Designing an antibody Fv against a Methylovorus Activator of Hsp90 ATPase 1 family protein

Target sequence: MSTATLSCIISIVIQRPWQEVYRFASQPENLSAWATGLGRGIRRVEDDWVADGPEGPIRICFCKANDHGVLDHWVYPDDDNEIYIPMRVIANGNAAELMFTLFRQPGTSDEQFAEDEAWVLRDLANLKSLLEAHAA

Starting heavy and light variable domains: VH: EVQLVQSGAEVKKPGSSVKVSCKASGGIFRGSWISWVRQAPGQGLEWMGVIPIIFGHGNYAQKFQGRVTITADESTSTAYMELSSLRSEDTAVYYCARGPGGGIGGYLEYWGQGTLVTVSS VL: NFMLTQPHSVSESPGKTVTISCTRSSGNIYSVLLQWYQQRPGSAPTTVIYEGKKRASGVPDRFSGSIDSSSNSASLTISGLKTEDEADYYCQSLDYQILRRVFGGGTKLTVL

The site centers on a helical stretch of the target. The light chain covers target Ala114 to Ser129, while the heavy chain reaches Asn126, Arg40 and a nonpolar patch around Phe24 and Leu130.

Antibody residues are marked heavy or light, and all others belong to the target. Numbering is sequential along each chain. Every structure and outcome here is a computed prediction, with no experiment behind it.

1. Problem: Heavy Phe29 rests against Arg40, and light Leu94 against Arg122. What follows from changing heavy Phe29 to Val and light Leu94 to Ile? Solution: Computed binding stays about level, and the starting sequence remains the working design. Heavy Val29 still meets Arg40, while light Ile94 only grazes Arg122, suggesting that neither original side chain is essential.

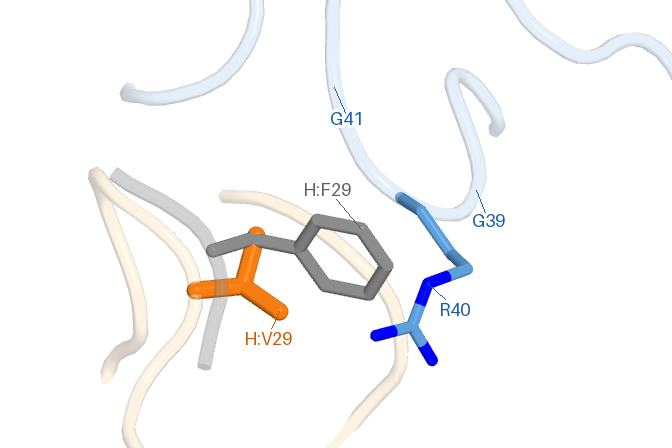
Heavy Phe29 (gray) to Val (orange), with target Gly39, Arg40 and Gly41 in blue. In every panel, a dashed line is a polar contact in that particular model; only those that persist from model to model count as bonds in the text.

2. Problem: Heavy Trp33 hydrogen-bonds to the Ala33 backbone and, like heavy Pro52, contacts Leu130; light Val32 sits against Ala118 and Trp119. How does a candidate with heavy Trp33 to Tyr, heavy Pro52 to Asn and light Val32 to Ile fare? Solution: It underperforms badly in silico. The pose shifts, and light Ile32 keeps its packing, but both new heavy residues scarcely reach the target. Uncovering Leu130 is a plausible cost.

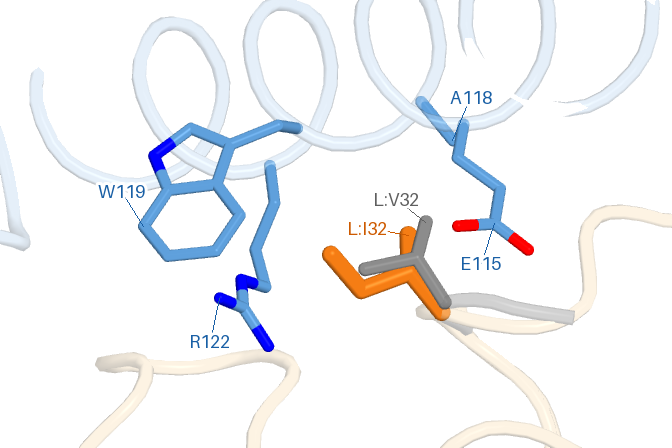
Light Val32 to Ile near Glu115, Ala118, Trp119 and Arg122, with the old binder overlaid on the new pose.

3. Problem: Light Tyr30 touches Ala114, Glu115 and Ala118; light Tyr96 touches Leu121 and Arg122; light Leu99 touches Ala125, Asn126 and Ser129. What if they become Asp, Ser and Ile, respectively? Solution: Computed binding falls steeply, and no reliable pose emerges. Removing both rings probably strips packing from the helix.

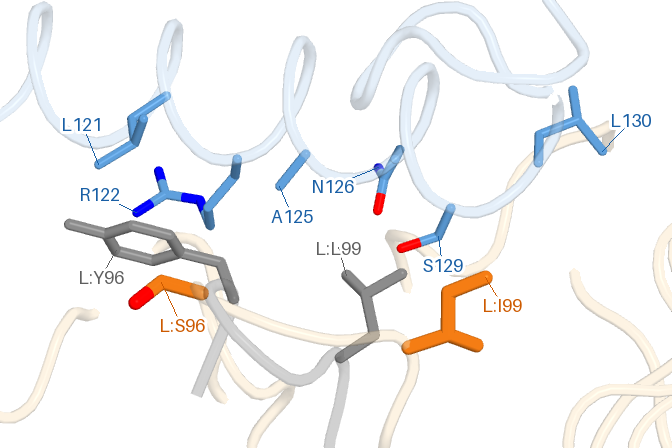
Light Leu99 to Ile and light Tyr96 to Ser, near Leu121, Arg122, Ala125 and Ser129.

4. Problem: Heavy Trp33 and light Leu99 cover neighbors Leu130 and Ser129, respectively. What do heavy Trp33 to Leu and light Leu99 to Ile do? Solution: They send computed binding far down. In a shifted pose, light Ile99 still meets the helix, but heavy Leu33 finds no lasting contact. Hydrophobicity alone may not replace the indole's reach and hydrogen bond.

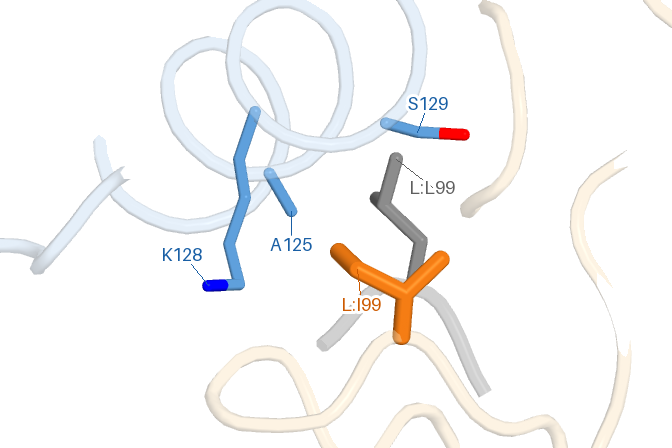
Light Leu99 to Ile near Ala125, Lys128 and Ser129, with the old binder overlaid on the new pose.

5. Problem: Heavy Phe55 nestles against Phe24, Leu130 and His134, while heavy Gly103 brushes Ala33 and Asn126. What comes of heavy Phe55 to Gln with heavy Gly103 to Val? Solution: The candidate greatly underperforms in silico. The antibody moves, heavy Val103 meets Arg122, and heavy Gln55 retains only Leu130. A polar amide likely suits this patch less than a ring does.

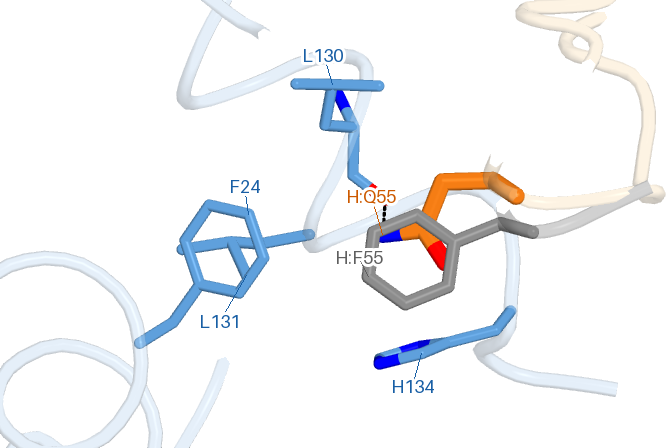
Heavy Phe55 to Gln, with Phe24, Leu130, Leu131 and His134.

6. Problem: Heavy Gly102 skims the target around Ala33, light Ala56 has no stable contact, and light Tyr96 lies against Leu121 and Arg122. How do heavy Gly102 to Asp, light Ala56 to Pro and light Tyr96 to Phe perform? Solution: Computed binding goes down. Light Phe96 keeps only Leu121, the other new residues gain nothing, and light Ser31 loses a hydrogen bond to Glu115. Which change is responsible is unclear.

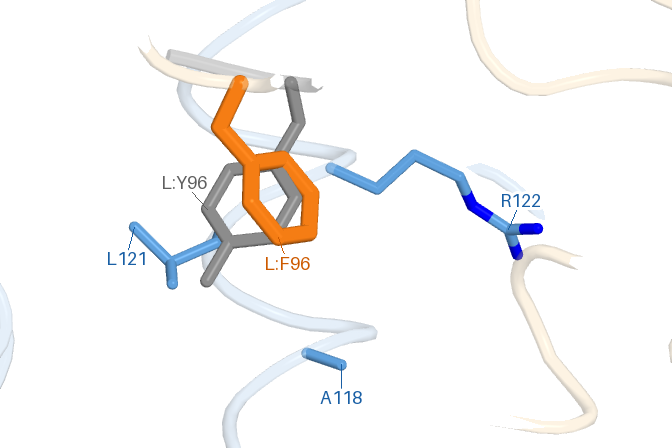
Light Tyr96 to Phe near Ala118, Leu121 and Arg122, with the old binder overlaid on the new pose.

7. Problem: Heavy Phe29 leans on Arg40, and heavy Gly103 grazes Ala33 and Asn126. What about heavy Phe29 to Tyr with heavy Gly103 to Lys? Solution: A large drop in computed binding follows. Heavy Tyr29 leaves Arg40, although heavy Lys103 hydrogen-bonds to the Ser32 backbone and contacts Ala33, Trp34 and Asn126. These contacts do not readily explain so large a loss; the loop may need glycine's flexibility.

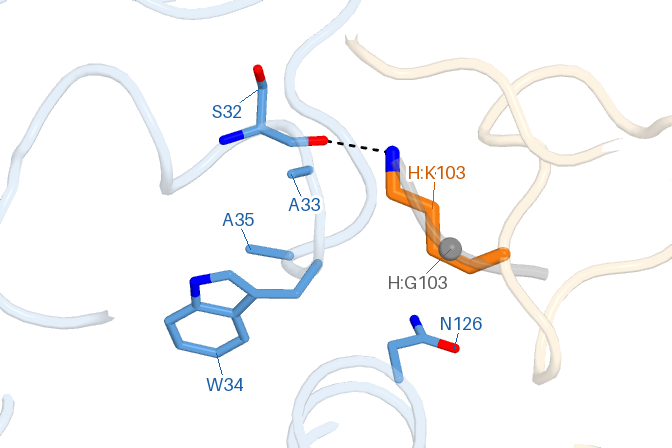
Heavy Gly103 to Lys, with Ser32, Ala33, Trp34 and Asn126.

8. Problem: Heavy Ile54 just reaches Leu130, and light Ser31 hydrogen-bonds to Glu115. What happens with heavy Ile54 to Val and light Ser31 to Asp? Solution: The pair underperforms severely in silico, leaving the pose uncertain. Repulsion between light Asp31 and Glu115 could contribute.

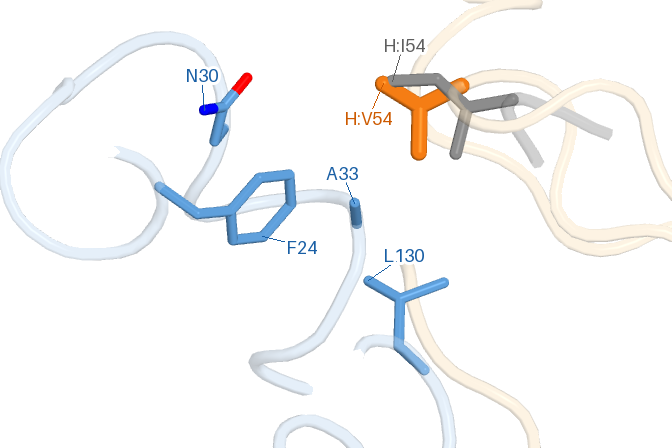
Heavy Ile54 to Val, with Phe24, Asn30, Ala33 and Leu130.

9. Problem: Heavy Phe29 contacts Arg40, heavy Arg30 hydrogen-bonds to Asn30, and heavy Trp33 bridges Ala33 and Leu130. What if they become Gln, His and Ile, respectively? Solution: Computed binding plunges. None of the replacements holds a contact, and in the altered pose heavy Pro52 leaves Leu130 and heavy Phe55 leaves Phe24. This loop may help position its neighbor.

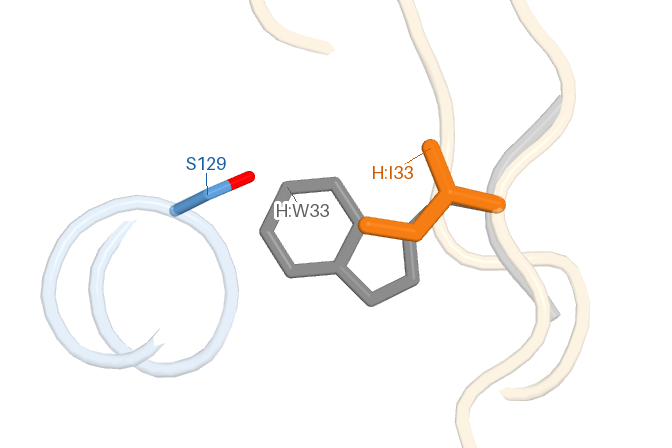
Heavy Trp33 to Ile near Ser129, with the old binder overlaid on the new pose.

10. Problem: Heavy Arg30 bonds to Asn30, light Ser31 bonds to Glu115, and light Leu99 covers Ala125, Asn126 and Ser129. Where do heavy Arg30 to Asn, light Ser31 to Gly and light Leu99 to Phe lead? Solution: The candidate underperforms by a wide margin in silico and cannot be placed reliably. Lost hydrogen bonds or crowding by the ring might be responsible.

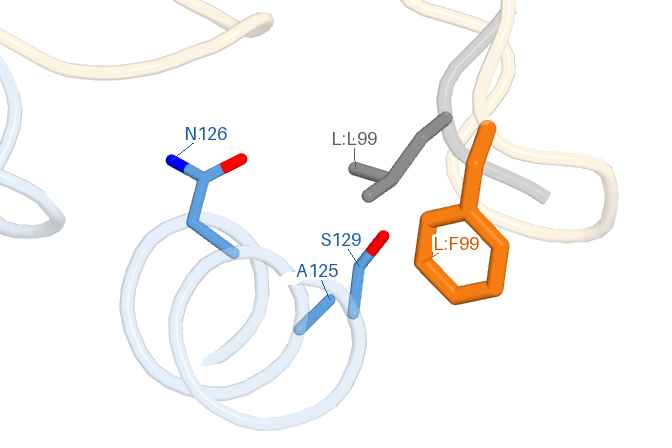
Light Leu99 to Phe near Ala125, Asn126 and Ser129, with the candidate overlaid on the earlier pose.

11. Problem: Heavy Gly31 brushes Ala33, while light Tyr30 spans Ala114, Glu115 and Ala118. What results from heavy Gly31 to Leu and light Tyr30 to Ala? Solution: Computed binding goes down sharply, without a dependable pose. As in candidate 3, losing the tyrosine's broad surface may matter.

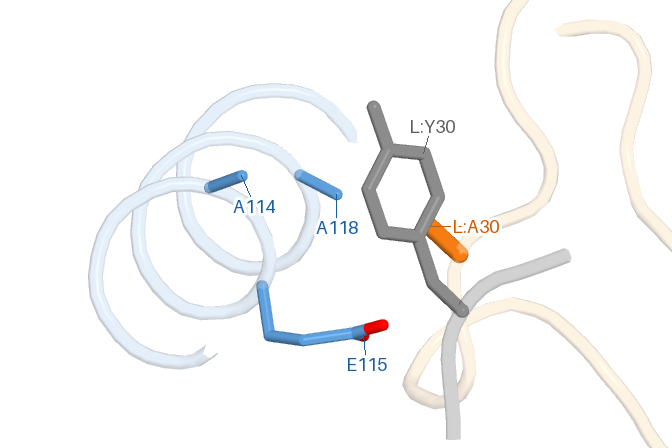
Light Tyr30 to Ala, with Ala114, Glu115 and Ala118.

12. Problem: Light Leu94 and light Tyr96 both contact Arg122, and the latter also meets Leu121. How do light Leu94 to Asn and light Tyr96 to Phe fare? Solution: This candidate outperforms the working design in silico and replaces it. Light Asn94 has no persistent contact, but light Phe96 covers Ala118, Leu121 and Arg122, and heavy Ile54 settles against Phe24 and Leu130. Phenylalanine plausibly suits this largely nonpolar surface, though its presence in candidate 6 suggests that the accompanying changes matter.

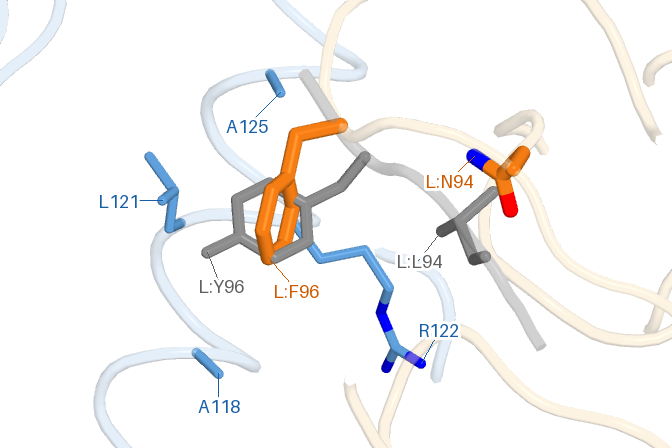
Light Tyr96 to Phe and light Leu94 to Asn, with Ala118, Leu121, Arg122 and Ala125.

13. Problem: In the new working design, heavy Gly31 skims Ser32 and Ala33, light Asn28 has no stable contact, and light Val32 meets Ala118, Trp119 and Arg122. What do heavy Gly31 to Glu, light Asn28 to Arg and light Val32 to Leu bring? Solution: Computed binding goes up, and all three join the working design. The pose shifts: heavy Glu31 forms a salt bridge with Arg40, light Arg28 reaches Ala114, and light Leu32 lies against Ala118, Trp119 and Arg122 while its backbone bonds to Glu115. Charge pairing and fuller packing may both help.

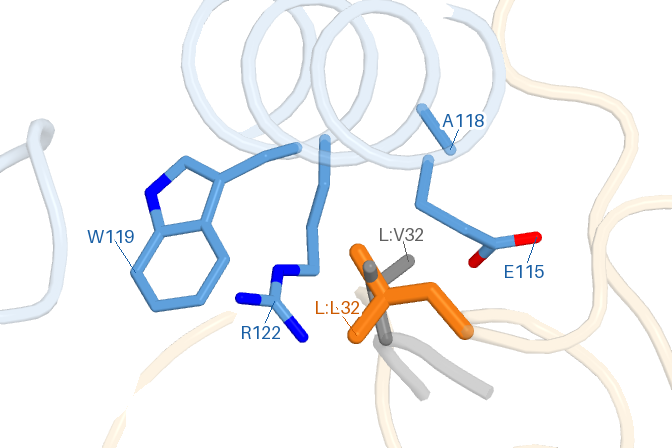
Light Val32 to Leu, with Glu115, Ala118, Trp119 and Arg122.

14. Problem: Heavy Gly105 grazes Arg122 and Asn126, and the light Ser31 backbone bonds to Glu115. What follows heavy Gly105 to Glu with light Ser31 to Lys? Solution: The candidate underperforms in silico and is set aside. Heavy Glu105 contacts Arg122 and hydrogen-bonds to Asn126, and light Lys31 keeps the backbone bond. However, heavy Phe55 loses Phe24, so losses elsewhere may outweigh the local gains.

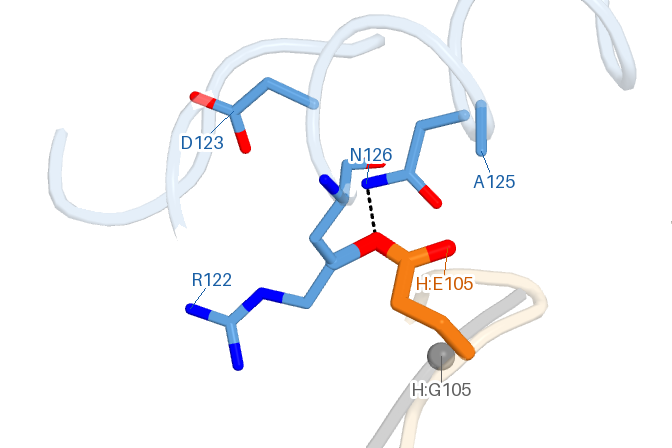
Heavy Gly105 to Glu, with Arg122, Asp123, Ala125 and Asn126.

The best design is candidate 13, which far outperforms the start in silico. It carries heavy Gly31 to Glu, light Asn28 to Arg, light Val32 to Leu, light Leu94 to Asn and light Tyr96 to Phe.

Final sequence: VH: EVQLVQSGAEVKKPGSSVKVSCKASGGIFRESWISWVRQAPGQGLEWMGVIPIIFGHGNYAQKFQGRVTITADESTSTAYMELSSLRSEDTAVYYCARGPGGGIGGYLEYWGQGTLVTVSS VL: NFMLTQPHSVSESPGKTVTISCTRSSGRIYSLLLQWYQQRPGSAPTTVIYEGKKRASGVPDRFSGSIDSSSNSASLTISGLKTEDEADYYCQSNDFQILRRVFGGGTKLTVL

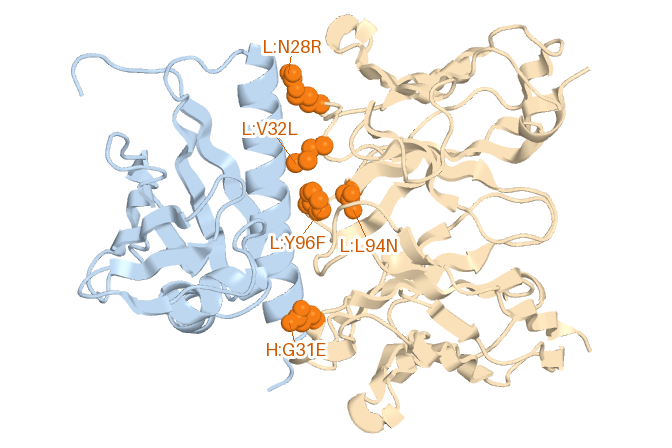
The final complex, with the target pale blue, the binder pale orange and the changed side chains as orange spheres.

Because the changes came in groups, preferences at single positions are inferences. Along the helix from Ala118 to Ser129, the predictions favor nonpolar packing by light Leu32, light Phe96 and light Leu99. They favor aromatic rings at both ends: light Tyr30 near Ala114, and heavy Trp33 and heavy Phe55 around Leu130. The favored polar contacts pair acidic heavy Glu31 with Arg40, the light Ser31 backbone with Glu115, and the heavy Ile104 backbone with Asn126. The predictions argue against shrinking those aromatic residues, replacing light Ser31 or light Leu99, and adding side chains at heavy Gly102, heavy Gly103 or heavy Gly105, even where new contacts result.